Target, a DUF124 domain-containing protein from Reyranella sp.: MQYLGALRGEGTLVGSDGQSFGHVDYDIDGFVSHTKEVVGSGELQMPPEALDLAFGRTDLVLQTEGGLSLALRFSGKRLANGSGAAHVDITAGLPPRQKWRRR

Starting binder, a nanobody of 121 residues: QVQLVESGGGLVQAGGSLRLSCAASGRINDRHRMGWFRQAPGKEREFVAVVIGGGRFKDYAHSVKGRFTISRDNAKNTVYLQMNSLKPEDTAVYYCAVLGSDDGIPDGAYWGQGTQVTVSS

The site lay mainly on target strands, which carried Y3, R8, D27, D29, F31, E43 and H87, with adjoining loops contributing M1, L79 and W100. Numbering runs sequentially along each chain, without an antibody scheme. All structures and effects on binding were computed, and are plausible estimates rather than measurements. Each variant was compared with the baseline, the best design up to that point. The first baseline was the starting nanobody, which could not be placed reliably on the target.

The first variant, R56S with F57S in CDR2, was predicted to impair binding. Two large side chains became small polar ones, but neither design had a dependable pose from which to explain the result.

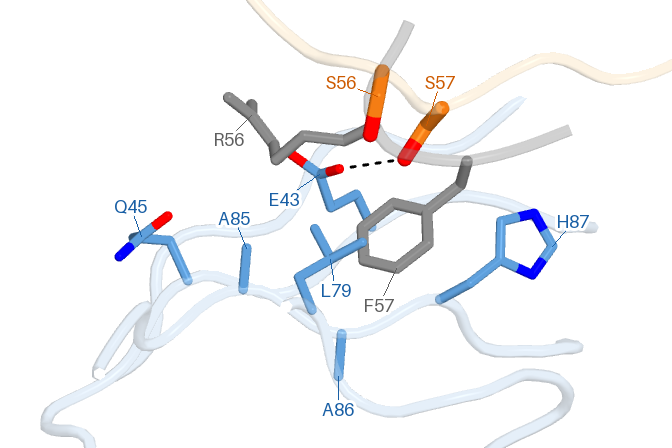
R56S and F57S near target E43, L79 and H87, with old side chains gray, new ones orange and target residues blue. These views use one predicted model apiece and draw its polar contacts as dashes; the description keeps to bonds found in a majority of the models.

G100D and P106S in CDR3 came out behind in the prediction. Both altered the loop's backbone preferences, and the placement remained uncertain.

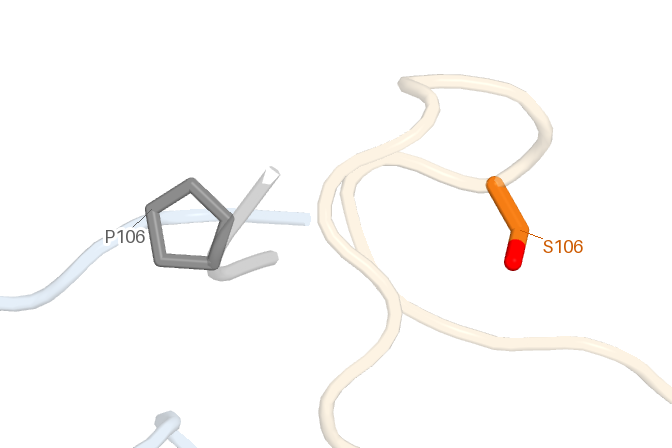
P106S, with the old binder laid onto the new pose and no target residue in range.

The pairing of G100R with G108A was computed to be unfavorable. Replacing two glycines probably restricted CDR3, though there were no reliable contacts to examine.

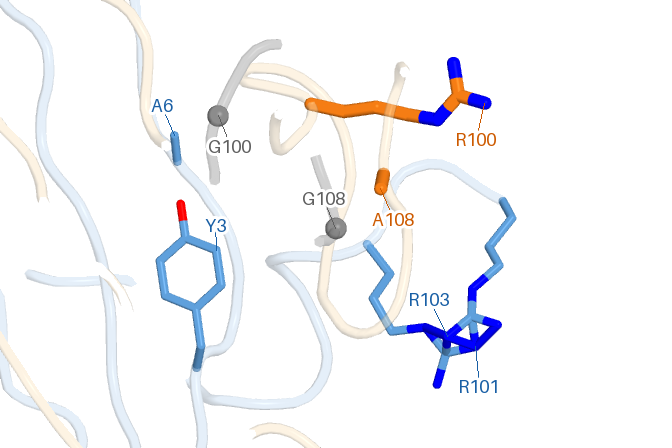
G100R and G108A near target Y3, A6 and R101.

S101E with G108L was predicted to impair binding. An added acid and a bulky hydrophobic group left the nanobody without a settled position.

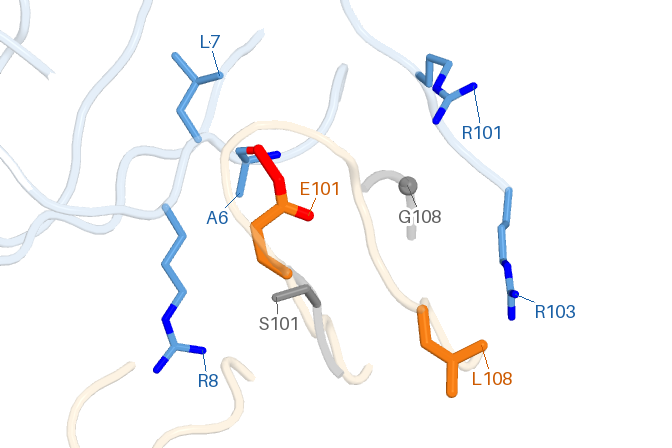
S101E and G108L near target A6, L7 and R8.

For D107R with Y110R, the prediction was unfavorable. CDR3 became more positive and the pose stayed unresolved, so the starting design remained the baseline.

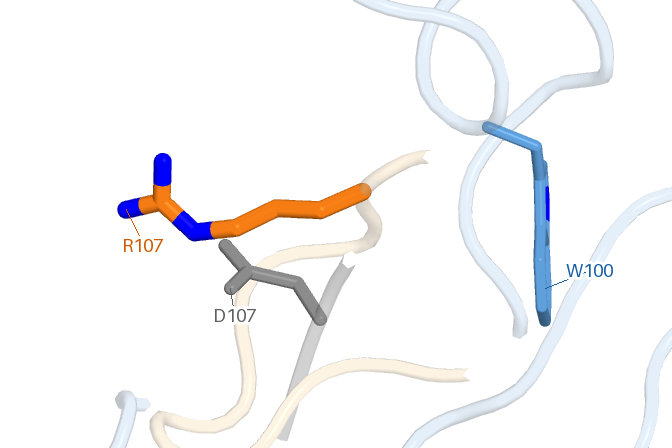
D107R near target W100, with the old binder laid onto the new pose.

S101A with I105P was predicted to improve binding greatly, and became the baseline. The nanobody now adopted a defined pose, yet neither new residue touched the target consistently. Proline restricts the backbone and may have organized CDR3 so that its neighbors could engage, although its effect could not be separated from the alanine's.

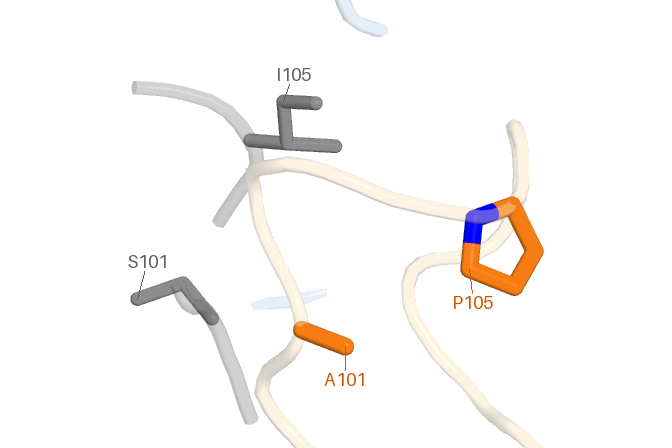
S101A and I105P, with the old binder laid onto the new pose and no target residue in range.

L99I with D107E came out far behind in the prediction. Binder L99 had rested against target Y3 and F31, while D107 had only grazed the target. Both edits were conservative, yet the pose dissolved, perhaps because isoleucine's branch near the backbone fitted that aromatic patch poorly.

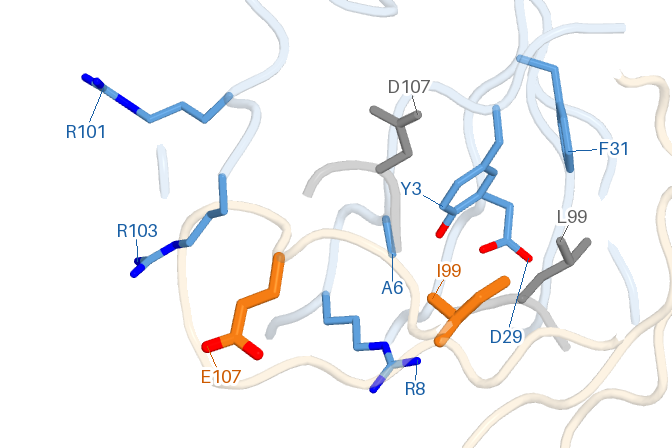
L99I and D107E near target Y3, R8 and F31.

F57T and L99F were computed to be strongly unfavorable. The ring of binder F57 had covered target E43, L79, A85, A86 and H87, a surface too broad for threonine. Phenylalanine at 99 may also have crowded the space leucine had filled. No clear placement survived.

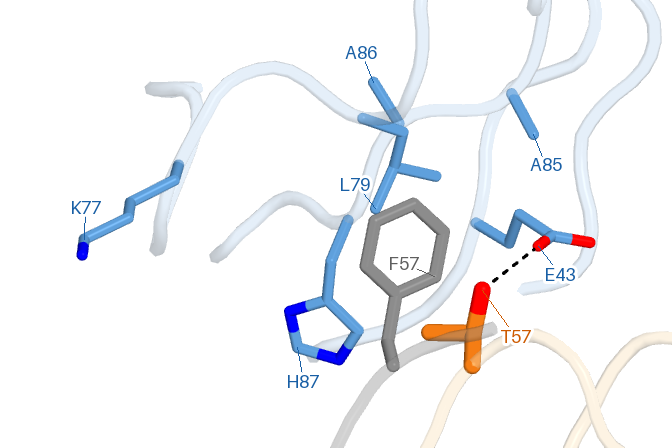
F57T near target E43, L79, A85 and H87.

A101L with A109S was predicted to impair binding severely. Binder A109 had lain against target Y3, whereas A101 had made no lasting contact. The pose was lost, possibly through added polarity beside the tyrosine or added bulk within the loop.

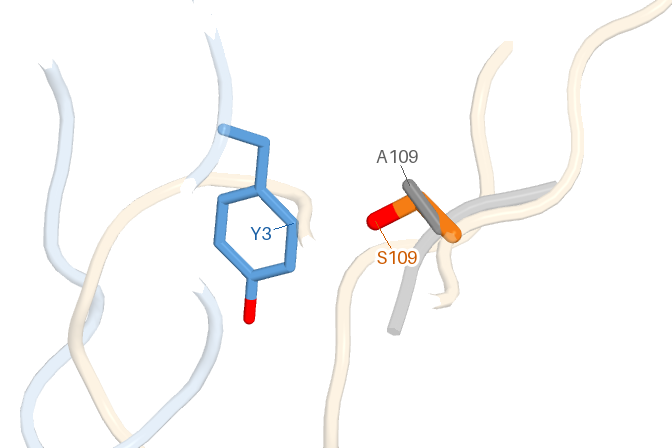
A109S near target Y3, with the variant laid onto the earlier pose.

R56G with D102S fell far behind in the prediction. Binder R56 had formed a salt bridge with target E43 and leaned on L79, and binder D102 had paired with target R8 and R102. Both charges were removed together, so the loss of the pose could be assigned to neither alone.

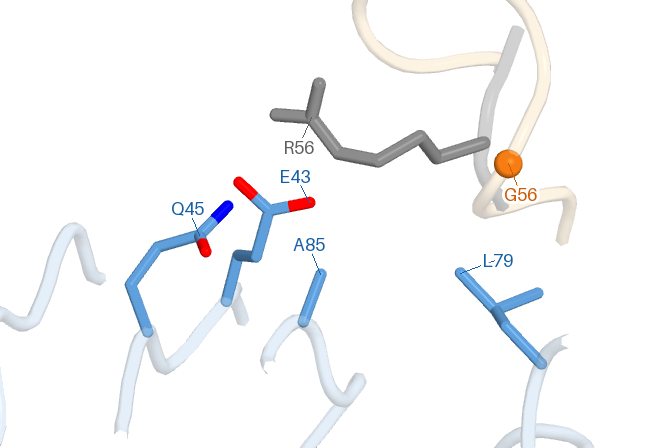
R56G near target E43 and L79, with the variant laid onto the earlier pose.

The computed effect of G100D with G108F was strongly unfavorable. The backbone of binder G100 had hydrogen-bonded to target Y3 and R8, and G108 had skimmed Y3 and R102 of the target. Side chains here may have prevented that close approach, and the placement became unreliable.

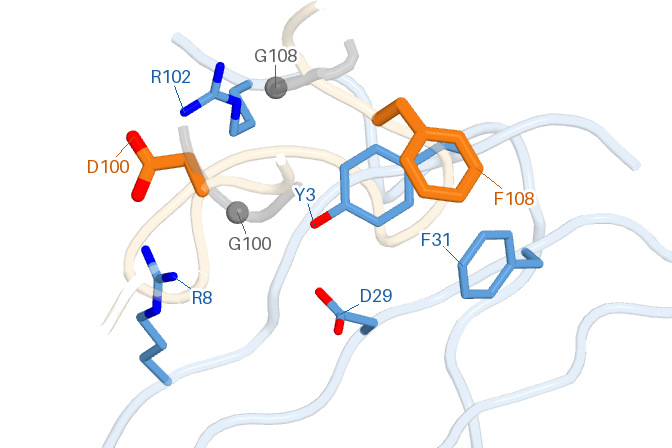
G100D and G108F near target Y3, R8 and F31, with the variant laid onto the earlier pose.

D59Y with D107T was predicted to impair binding greatly. Binder D59 had only brushed target H87, and D107 was similarly peripheral. Such light contacts did not explain the disappearance of the pose.

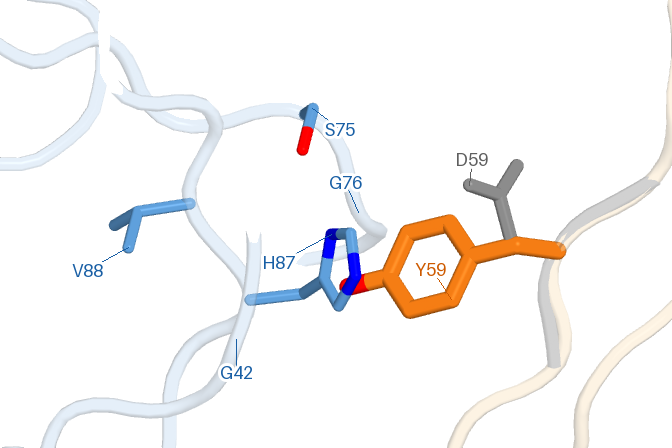
D59Y near target G42 and H87, with the variant laid onto the earlier pose.

L99I combined with D102W came out far behind in the prediction. The leucine against target Y3 and F31 was reshaped again, while a large neutral ring replaced the acid facing target R8 and R102. Either could have unsettled the complex, which no longer had a defined arrangement.

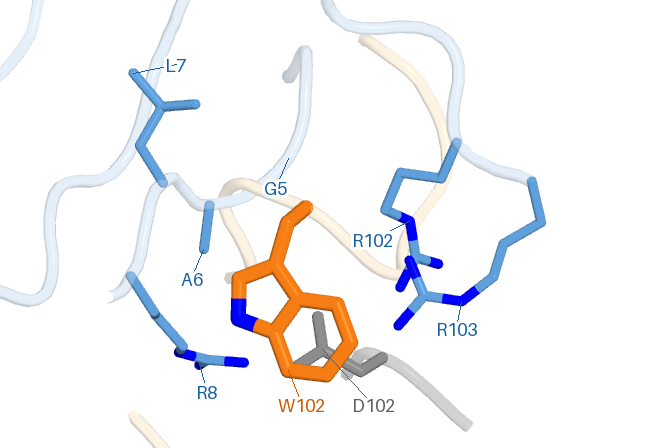
D102W near target R8 and R102, with the variant laid onto the earlier pose.

P106Q and G108P were computed to be highly unfavorable. Both original residues had made only glancing contact with target R102, and G108 also with target Y3. Moving a proline within CDR3 plausibly changed the loop's shape, which could explain why the pose was lost.

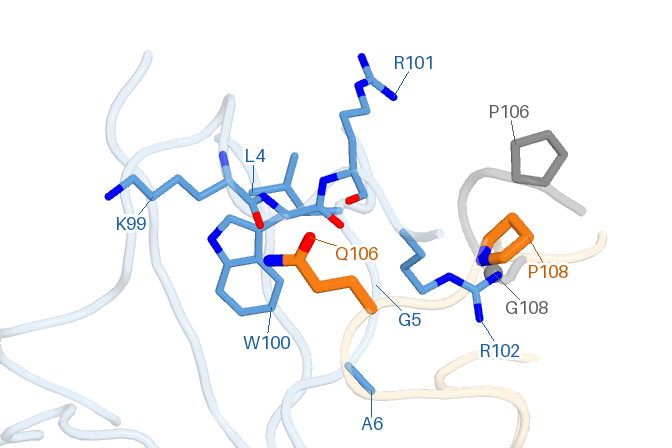
P106Q and G108P near target W100, R101 and R102, with the variant laid onto the earlier pose.

R33T with L99E was predicted to impair binding severely. In CDR1, binder R33 had formed salt bridges with target D27 and D29 and hydrogen-bonded to the D27 backbone, despite the like charge of target R8 nearby. Threonine could not replace that pairing, and glutamate put a charge where leucine had met aromatic rings. The nanobody lost its defined position.

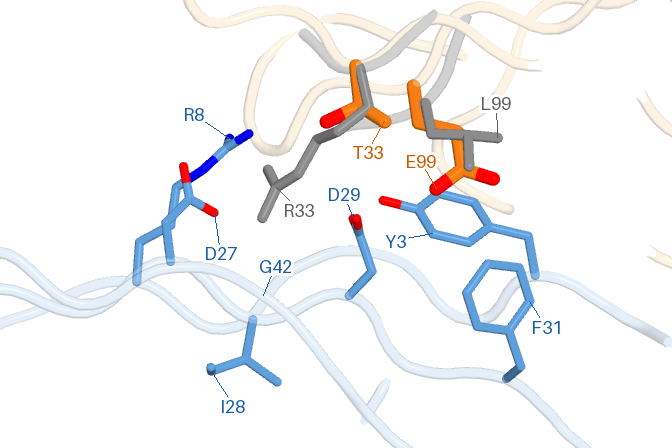
R33T and L99E near target Y3, D27, D29 and F31, with the variant laid onto the earlier pose.

D107Q with A109W finished far behind in the prediction. Tryptophan may have been too large for the place alanine had occupied against target Y3, and no dependable pose remained. The baseline was still the design carrying S101A and I105P.

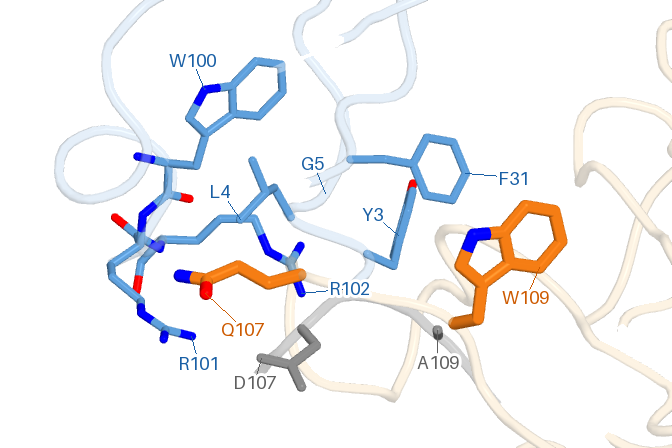
D107Q and A109W near target Y3 and F31, with the variant laid onto the earlier pose.

I52R with D107F was predicted to improve binding, and both edits were carried forward. Binder I52 had simply rested on target E43. Arginine kept that contact, reached target G42, formed a salt bridge with D29 and hydrogen-bonded to S41 and H87, a natural fit for this acidic, polar patch. The backbone of binder G53 gained a hydrogen bond to target E43, although L99 lost contact with target F31. Since F107 only grazed the target, arginine seemed the likelier contributor, but it was not tested alone.

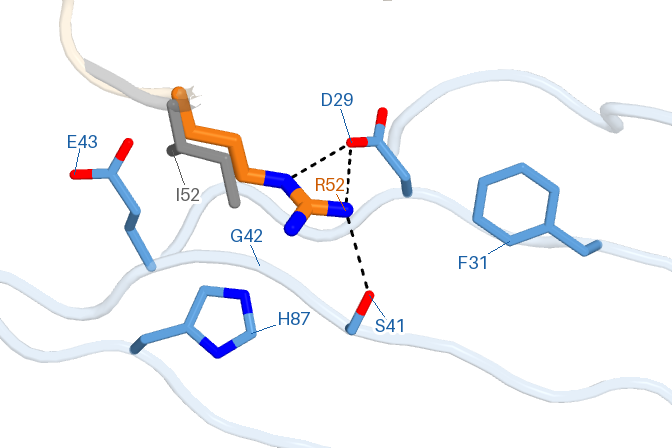
I52R near target D29, S41, E43 and H87.

G54L with D102S came out ahead in the prediction and became the baseline. Neither new side chain held a persistent contact, and the salt bridge from binder D102 to target R8 was gone. In the framework, E44 traded a salt bridge with target K36 for a hydrogen bond to target Q2, and F47 gained a backbone hydrogen bond with target M1. A small shift in seating may have helped. The aspartate was evidently dispensable here, which suggested, without proving, that R56G had caused the earlier setback.

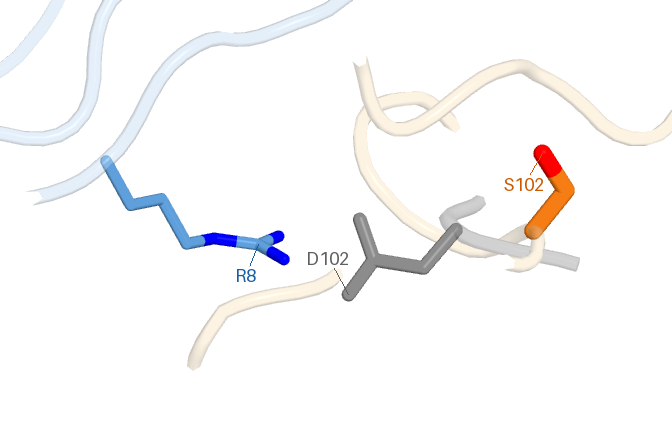
D102S near target R8.

G55T with G108E was computed to be strongly unfavorable, and was not kept. Binder T55 gained hydrogen bonds to target E43 and contacts with L79, A85, A86 and H87. However, E108 lost glycine's light contact with target Y3, binder R52 came away from packing against target S41 and G42, and binder R31 no longer lay against target R8. The new contacts may have come at the cost of the wider fit.

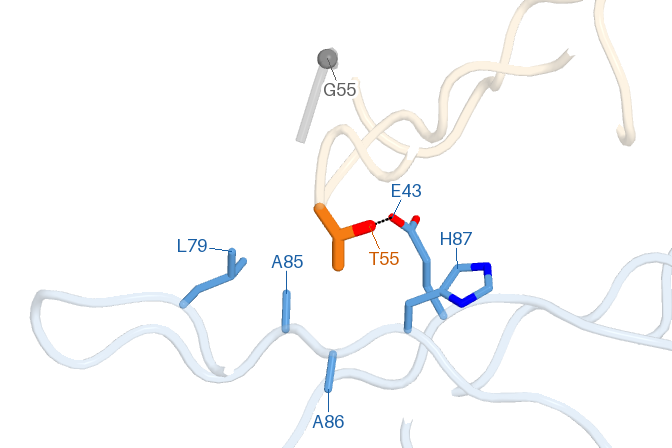
G55T near target E43, L79 and H87, with the old binder laid onto the new pose.

The best design carried I52R, G54L, S101A, D102S, I105P and D107F, and was predicted to bind far better than the start, with a confidently modelled interface.

Final sequence: QVQLVESGGGLVQAGGSLRLSCAASGRINDRHRMGWFRQAPGKEREFVAVVRGLGRFKDYAHSVKGRFTISRDNAKNTVYLQMNSLKPEDTAVYYCAVLGASDGPPFGAYWGQGTQVTVSS

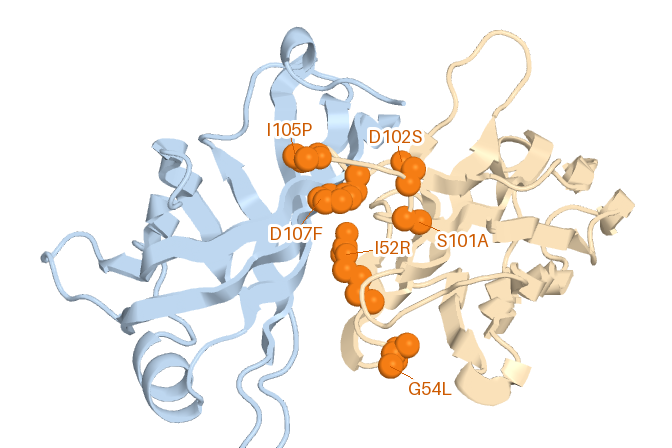
The final complex, with the target pale blue, the binder pale orange and side chains changed from the start as orange spheres.

The predictions favored arginines along the target's acidic residues: binder R33 against D27 and D29, R52 against D29, and R56 against E43. They also favored nonpolar cover on either side. Binder F57 spanned the target surface around L79 and H87, framework F37 and F47 met target F31, and F37, L99 and the small A109 gathered around target Y3.

In CDR3, the preferred design kept G100 for backbone hydrogen bonds to target Y3 and R8, and carried A101 and P105, which probably acted through loop shape. Binder P106 lay against target W100 and R101, while F107 ultimately settled against target A6 and R8 and formed a backbone hydrogen bond with A6.

Because edits came in pairs, individual cautions remain inferences. The predictions argued against shortening binder R33, R56 or F57, enlarging A109, or replacing L99, G100 or G108, since every variant that did so fell behind. They favored preserving the shape of CDR3 and the fit of the whole interface over adding contacts at a single position.